Researcher: The target is a DUF4168 domain-containing protein from Planctomycetota.

Target sequence: MRNNTQSNAMAWWIVAAMLCSVTIGCGRPQASSSENQQLIGSLRTAISARNAQWLEENAKVVEQRRKAGKMDEAEYEEFQAIITMAKEGRWEAAEREVIKFLKAQRPTPEQIERTSKHQR

Starting minibinder: SEIEEMFEEIMERAKDEEKRKMFIDFAKAFMKYAKKLSPEEQEEELLDFLSFMLLILDAEESQ

Modelled complex:
């Protein structure tokens, strides 16, 4: 029975997935390590403070971690896009993008529980 | 505590005068920024800040 074959169902799922991926824009990369996740926070702080020296040191760490094989291509490109924006003096745009990058990182249940423990 | 351990490690490894001046400058900038944060946010942001200092030191050793 070709009418309900895999190819028809696959085609609809592929089209839907492509449209959702393109239109929703939820494809922000996940940091590949806790160190890289914390680096997003440091970059956000440098941009919020509009501190050019701090920004440059973040850029150096990003390059070193990429060179050392400790940063995936997707996350590296996101870091670079944000850093480039900030270096061009587009601080407000860079701040919006780094906040989106930071918020796309999923906290673990342990991180949620750790926040509760800080209420002592 | 983890923060105290990280701070001690940074101070032990950051013996170069130029590096220590840079870290002090960043610490001053962080303190000014952190004044507007809640105590919980201050702790989270401080962890990120100290981690970044350690990453700078790691990057220097890798070269």
């Amino acid at each position: 029975m070709r009418n309900n074959t895999q190819s028809n169902a696959m085609a609809w799922w592929i089209v839907a997935a492509m449209l959702c991926s393109v239109t929703i824009g939820c494809g922000r990369p996940q940091a590949s390590s806790s160190e890289n996740q914390q680096l997003i926070g440091s970059l956000r702080t440098a941009i919020s403070a509009r501190n050019a020296q701090w920004l440059e040191e973040n850029a150096k760490v990003v390059e070193q971690r990429r060179k050392a094989g400790k940063m995936d291509e997707a996350e590296y490109e996101e870091f670079q896009a944000i850093i480039t924006m900030a270096k061009e003096g587009r601080w407000e745009a860079a701040e919006r993008e780094v906040i989106k990058f930071l918020k796309a990182q999923r906290p673990t249940p342990e991180q949620i529980e750790r926040t509760s423990k800080h209420q002592r | 505590s983890e923060i105290e351990e990280m701070f001690e490690e940074i101070m032990e490894r950051a013996k170069d005068e130029e590096k220590r001046k840079m870290f002090i400058d960043f610490a001053k900038a962080f303190m000014k920024y952190a004044k507007k944060l809640s105590p919980e946010e201050q702790e989270e942001e401080l962890l990120d800040f100290l981690s970044f200092m350690l990453l700078i030191l790691d990057a220097e050793e890798s070269q």

Modeller: All structures here are computed, and each effect comes from comparing the scores of predicted interfaces, not from measurement.

Researcher: What does Glu44Ser do in the binder's third helix?

Modeller: The modelled interface deteriorates. Neither glutamate nor serine keeps a steady hold on the target here, so the contacts don't explain the result. The starting design remains the template, the best design so far, on which each new mutant is built.

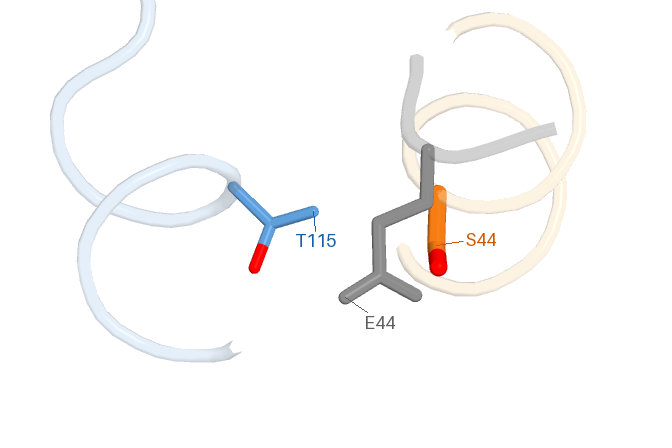
Glu44Ser near target Thr115, with the old side chain in gray, the new one in orange and target residues in blue. These views use one predicted model apiece and draw its polar contacts as dashes; only those that persist from model to model count as bonds in the text.

Researcher: How about Glu43Pro with Phe49Tyr, in the same helix?

Modeller: That mutant is predicted to bind far worse, and it cannot be placed on the target with confidence. In the template, binder Glu43 only grazes target His118, while binder Phe49 rests against target Trp54. Proline could disrupt the helix, and tyrosine's hydroxyl could be awkward in a nonpolar contact, but the two effects can't be separated.

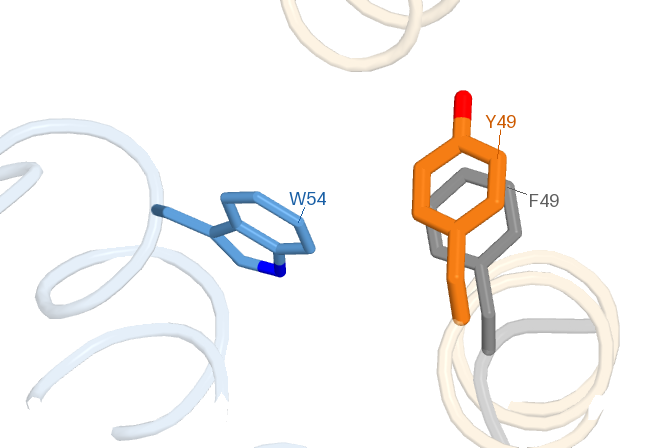
Phe49Tyr beside target Trp54.

Researcher: And Glu45Leu together with Ala59Met, also in the third helix?

Modeller: The modelled interface improves, and this mutant becomes the template. Binder Glu45 hydrogen-bonds to target Thr45, whereas leucine lies against target Gly41 and Arg44. Methionine at binder position 59 touches target Gln64, as alanine does. Target Arg44 also gains a hydrogen bond from binder Tyr33 and a salt bridge with binder Glu41. Larger nonpolar side chains may cover the target's helices better, though neither swap can take the credit alone.

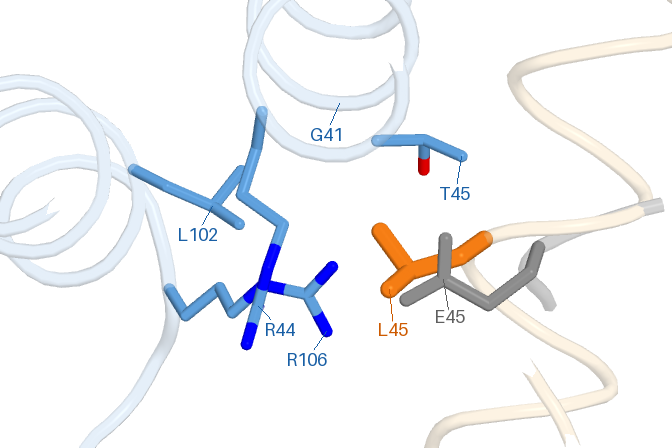
Glu45Leu among target Gly41, Arg44, Thr45, Leu102 and Arg106.

Researcher: What happens with Met59His?

Modeller: It is far inferior by the score, so methionine stays. Histidine keeps the contact with target Gln64 and adds a hydrogen bond to it, but the salt bridge between binder Glu41 and target Arg44 disappears. A rigid, polar ring may fit this spot less well than a flexible chain, even with the extra bond.

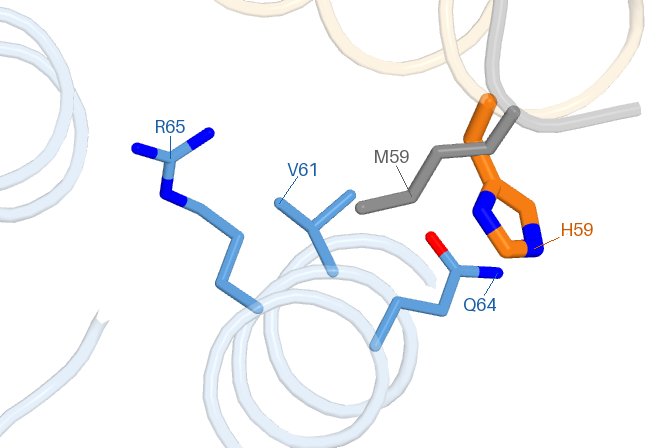
Met59His with target Val61, Gln64 and Arg65.

Researcher: What about Tyr33Phe, in the second helix?

Modeller: This swap is expected to help greatly, and it joins Leu45 and Met59 in the template. Tyrosine hydrogen-bonds to target Arg44 and Ser48 and leans on target Thr45 and Ser48. Phenylalanine gives up those bonds but sits against all three residues, and binder Glu44 picks up a hydrogen bond to target Gln111. Burying a hydroxyl means stripping away its water, and perhaps the bonds don't repay that cost here. The bare ring may also settle more closely.

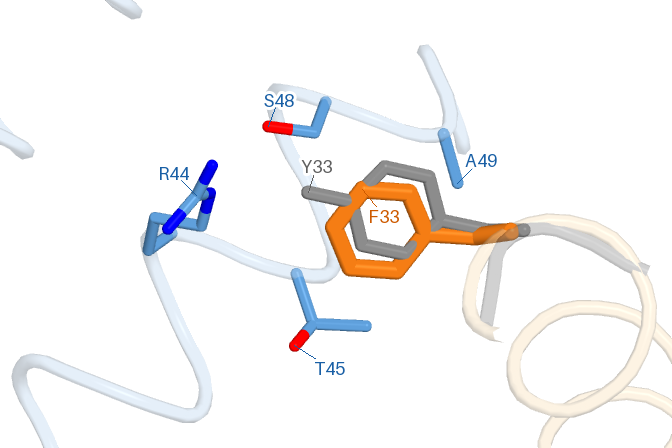
Tyr33Phe with target Arg44, Thr45, Ser48 and Ala49.

Researcher: How does Phe52Met with Leu54Asn fare, in the third helix?

Modeller: The pair is predicted to bind worse. Binder Phe52 nestles among target Leu39, Ser42, Trp54, Glu57, Asn58 and Val61. Methionine keeps Leu39, Ser42 and Trp54 but loses the rest. Binder position 54 has no lasting target contact as either leucine or asparagine. That makes the lost ring the likelier cause, although asparagine could also weaken the helix.

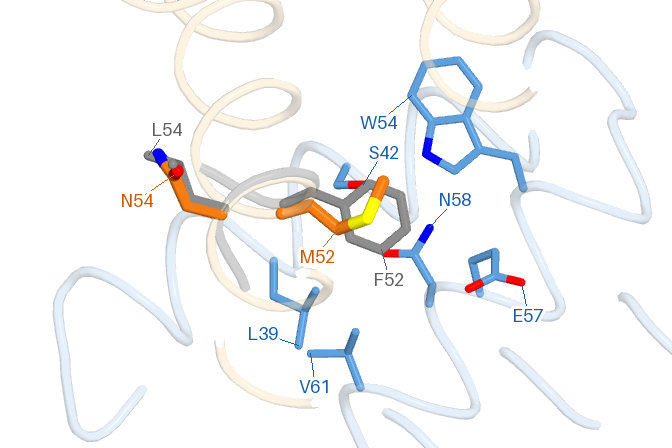
Phe52Met and Leu54Asn with target Leu39, Ser42, Trp54, Glu57, Asn58 and Val61.

Researcher: What comes of Glu4Ala in the first helix plus Asp48Gly in the third?

Modeller: The modelled interface deteriorates sharply. Binder position 4 doesn't engage the target before or after. Binder Asp48 lies against target Gln38 and Gly41, while glycine merely brushes target Ser42, and the bond from binder Glu44 to target Gln111 goes too. I suspect the glycine, which removes a side chain and tends to loosen helices, but this mutant doesn't isolate it.

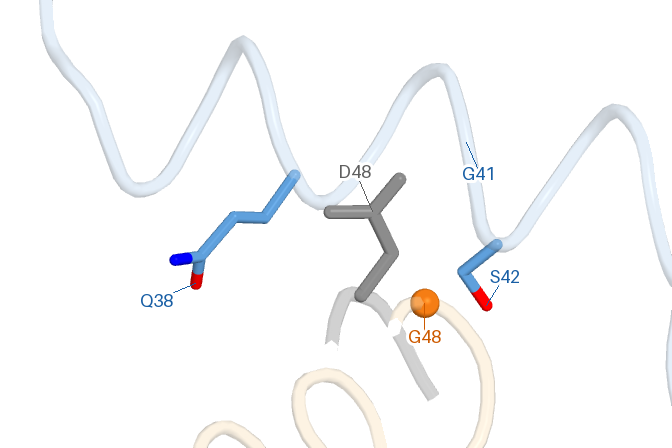
Asp48Gly with target Gln38, Gly41 and Ser42.

Researcher: And Phe26Leu, in the second helix?

Modeller: It is expected to hurt badly. The binder's phenylalanine spans target Gln53, Trp54 and Glu57, whereas leucine reaches only Trp54. Binder Met22 also loses target Gln53, binder Phe33 trades target Arg44 for Ala49, and the bond to target Gln111 is lost. Being hydrophobic seems insufficient here; the breadth of the ring probably matters.

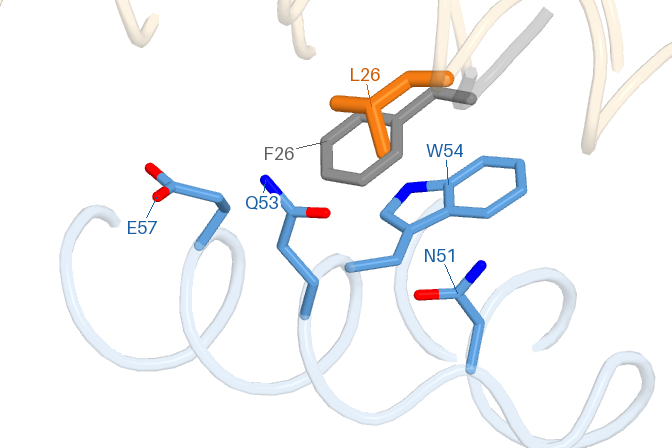
Phe26Leu with target Asn51, Gln53, Trp54 and Glu57.

Researcher: Suppose Met22Phe, in the second helix, is combined with Phe52Met?

Modeller: By the score, that is far inferior to the template. Phe22 keeps methionine's contacts with target Gln53 and Glu57 and adds Trp54. Met52 gains target Gln38 but lets go of Glu57 and Asn58. Meanwhile binder Phe26 moves from target Gln53 and Glu57 toward Thr45 and Asn51, and binder Phe30 leaves target Trp54 for Thr45. The new ring may crowd its neighbours, though its effect can't be told apart from that of Met52.

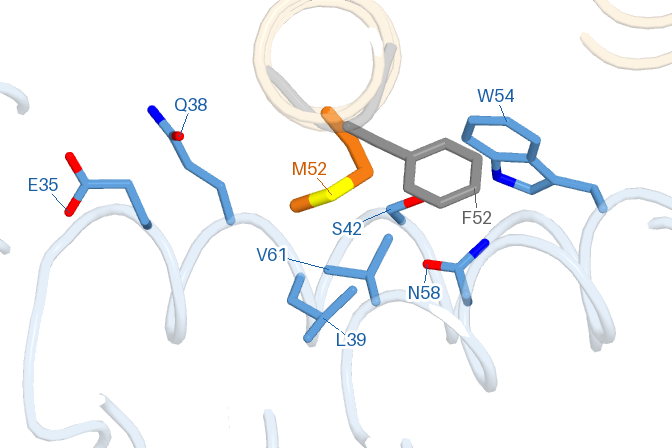
Phe52Met with target Glu35, Gln38, Leu39, Ser42, Trp54, Asn58 and Val61.

Researcher: What is the effect of Ala29Gln, in the second helix?

Modeller: The mutant is predicted to bind worse. The binder's alanine tucks against target Trp54, and glutamine exchanges that contact for a hydrogen bond to Asn51, in a target loop. Binder Phe30 gains target Thr45, and the bond to target Gln111 drops out. A small nonpolar side chain probably suits the space beside the tryptophan better than a long polar one.

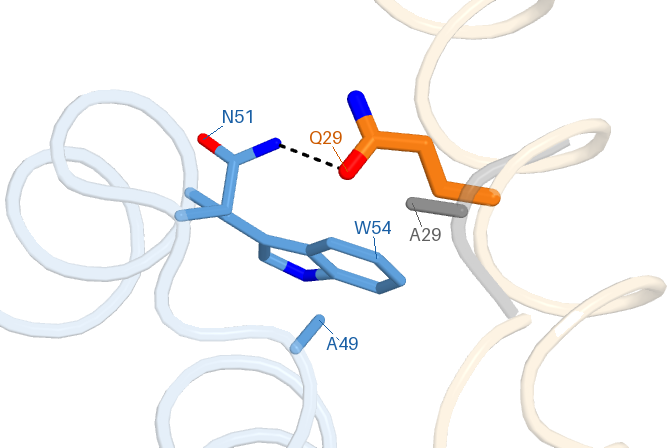
Ala29Gln with target Ala49, Asn51 and Trp54.

Researcher: And Leu55Gln, in the third helix?

Modeller: The score is about level, so the template keeps leucine. That leucine touches target Glu35, Val61 and Arg65. Glutamine instead touches target Glu35 and Leu39 and hydrogen-bonds to the backbone of Glu35, while the bond to target Gln111 is lost. On this partly polar patch, the new contacts may roughly offset the old.

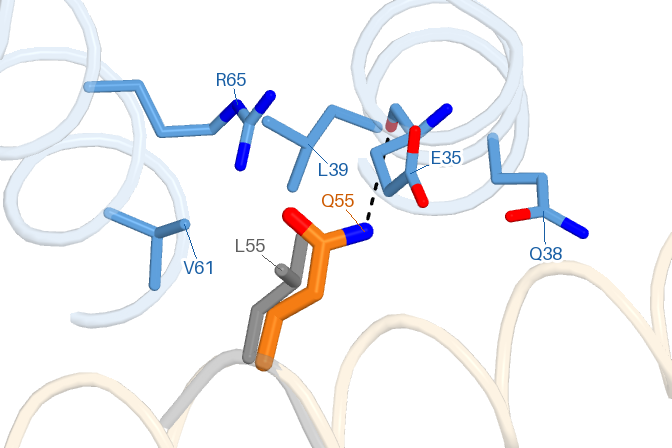
Leu55Gln with target Glu35, Gln38, Leu39, Val61 and Arg65.

Researcher: What about Asp48Gly paired with Ser51Asn, both in the third helix?

Modeller: Together they are expected to hurt a great deal. Glycine again loses target Gln38 and Gly41, only skimming Ser42. Binder Ser51 hydrogen-bonds to target Gln38, and asparagine keeps the contact without the bond. Binder Phe30 and Leu45 gain target Thr45 and Arg44 respectively, but binder Leu55 loses target Arg65, and the Gln111 bond goes. Both swaps loosen the grip on Gln38, and their shares are unknown.

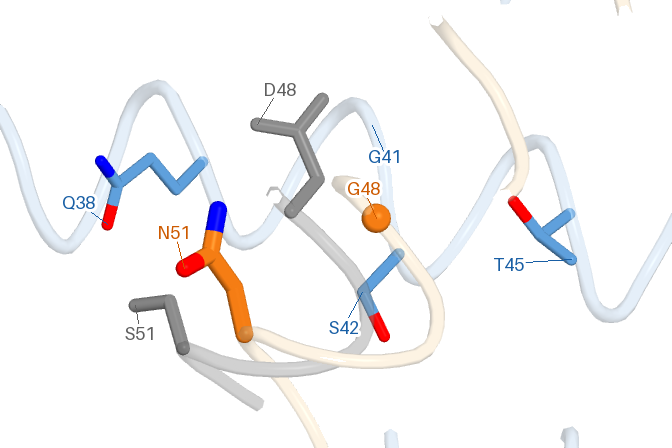
Asp48Gly and Ser51Asn with target Gln38, Gly41, Ser42 and Thr45.

Researcher: How does Glu44Ile compare?

Modeller: The modelled interface is essentially unchanged, and glutamate stays. Isoleucine loses the hydrogen bond to target Gln111 and makes no stable contact in its place. That bond therefore looks dispensable, so its disappearance is a weak explanation for the other mutants' setbacks.

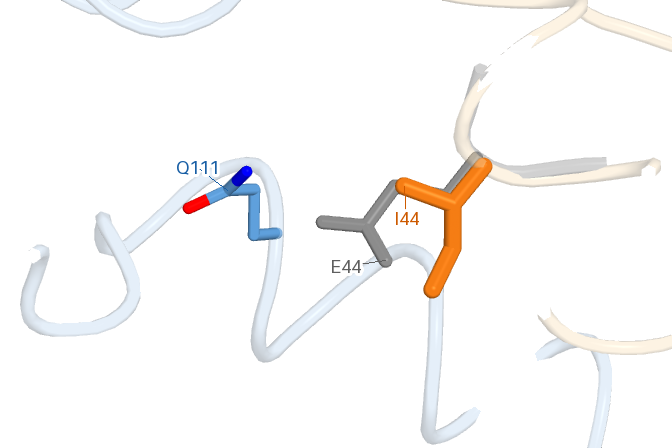
Glu44Ile with target Gln111.

Researcher: What do Phe30Gln and Asp48Pro do, in the second and third helices?

Modeller: That combination is predicted to bind much worse, and the binder shifts on the target. Binder Phe30 rests on target Trp54, while glutamine hardly reaches target Thr45 and Ala49. Proline keeps target Gly41 but loses Gln38. Binder Phe33 comes away from target Arg44, Thr45 and Ser48, and binder Met53 now meets target Trp54. The missing ring, a proline distorting the helix, or both could be responsible.

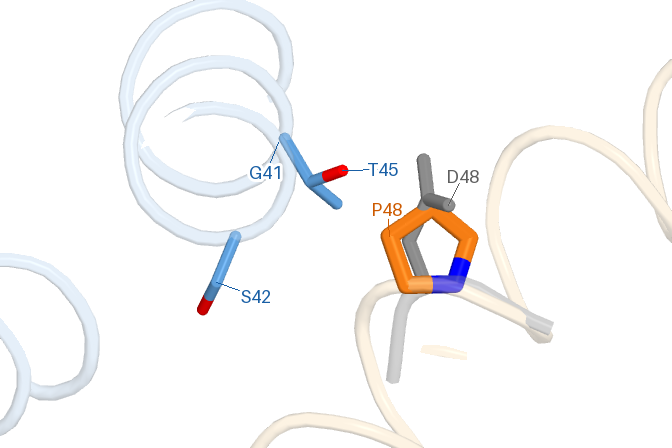
Asp48Pro with target Gly41, Ser42 and Thr45, the old binder laid onto the new pose.

Researcher: And Phe26Ser?

Modeller: The modelled interface deteriorates severely, and no reliable binding position emerges. Serine is small and polar, with little surface to replace the ring's contacts with target Gln53, Trp54 and Glu57. Taken with the leucine result, this suggests that binder Phe26 is an anchor.

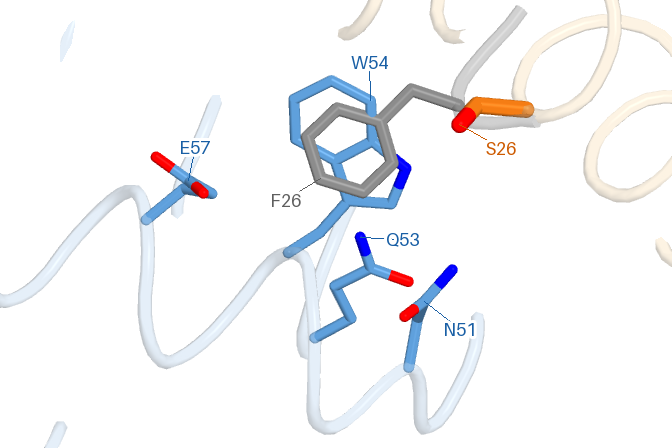
Phe26Ser with target Asn51, Gln53, Trp54 and Glu57.

Researcher: What if Phe26Ser comes with Glu44Lys?

Modeller: This mutant is also far inferior by the score, and its placement is again uncertain. It gives up the ring beside target Trp54 and the glutamate that bonds to target Gln111. Phe26Ser alone is enough for such a result, so we learn little about lysine except that it offers no rescue.

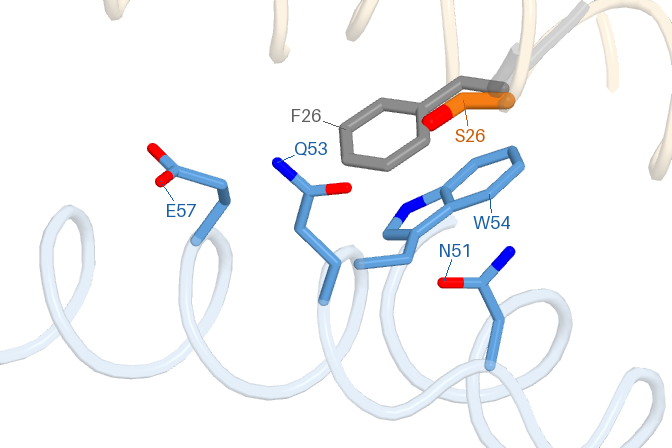
Phe26Ser with target Asn51, Gln53, Trp54 and Glu57, the mutant laid onto the template's pose.

Researcher: What does Phe52Met do by itself?

Modeller: It is expected to hurt substantially. Methionine still touches target Leu39, Ser42, Trp54, Asn58 and Val61, losing only Glu57. A slim, flexible chain presumably fills this hollow less snugly than a flat ring, even with similar neighbours. The contacts don't explain why the setback is milder when Leu54Asn accompanies it.

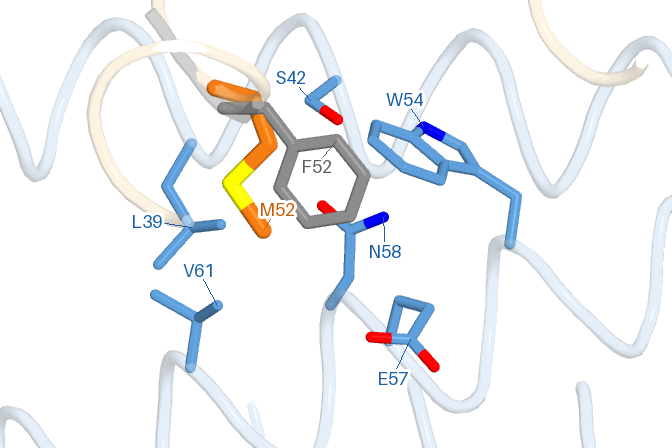
Phe52Met with target Leu39, Ser42, Trp54, Glu57, Asn58 and Val61.

Researcher: And Asp48Gly by itself?

Modeller: The mutant is predicted to bind far worse. Aspartate's contacts with target Gln38 and Gly41 give way to faint ones with Gly41, Ser42 and Thr45. Binder Phe33 slips from target Arg44 and Thr45 toward Ala49, and binder Met22 loses target Gln53. Binder Phe30 and Leu45 gain target Thr45 and Arg44 respectively, apparently without compensating. This swap could thus account for both earlier mutants containing it, perhaps through lost packing and a floppier helix.

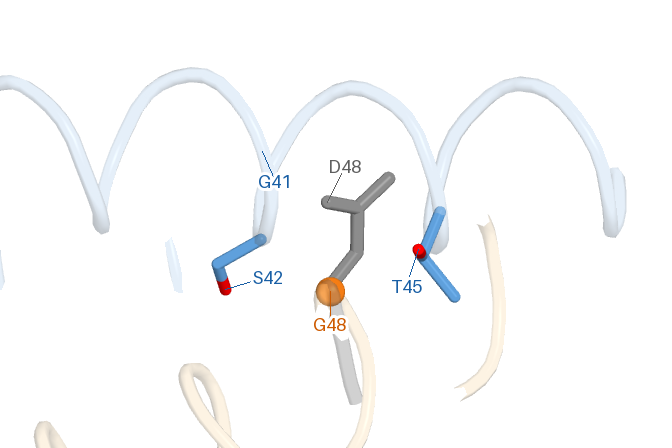
Asp48Gly with target Gly41, Ser42 and Thr45, the old binder laid onto the new pose.

Researcher: Which design comes out best overall?

Modeller: The template carrying Tyr33Phe, Glu45Leu and Ala59Met. It is far superior to the start by the score, and its interface is predicted with confidence, though whether it really binds is unknown.

Final sequence: SEIEEMFEEIMERAKDEEKRKMFIDFAKAFMKFAKKLSPEEQEELLLDFLSFMLLILDMEESQ

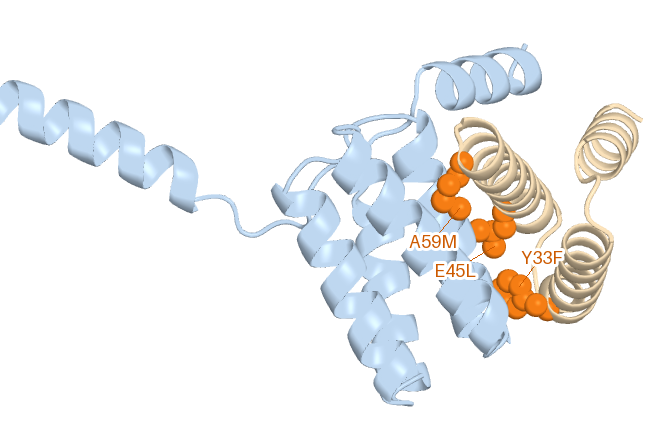
The whole final complex, with the target in pale blue, the binder in pale orange and side chains that differ from the start as orange spheres.

Researcher: So what does this target want from a binder?

Modeller: The predictions favor a nonpolar cluster around target Trp54, supplied by the binder's second and third helices. Phe26 and Phe52 have the clearest support, since every smaller replacement is expected to hurt. Beside them, a small Ala29 is preferred to glutamine. Binder Phe30 and Phe49 also touch the tryptophan, and Met22 meets target Gln53 and Glu57, but these three change only in paired swaps, so their individual needs are less certain.

Against target Arg44, Thr45 and Ser48, the predictions prefer phenylalanine to tyrosine at binder position 33. They favor Leu45 and Met59 as a pair, the first by target Gly41 and the second by target Lys60, Val61 and Gln64. Near target Gln38, they support keeping binder Asp48 and, more tentatively, the hydrogen-bonding Ser51. Binder position 55 tolerates glutamine, and position 44 tolerates isoleucine, although serine there is unfavorable in the starting design.

The predictions argue against shrinking the anchoring rings, placing glycine at binder position 48 and, on evidence from pairs only, putting proline in the third helix. They also discourage trading nonpolar fit for a hydrogen bond: Gln29, Tyr33 and His59 each make such bonds, yet each is predicted to bind worse than its nonpolar counterpart.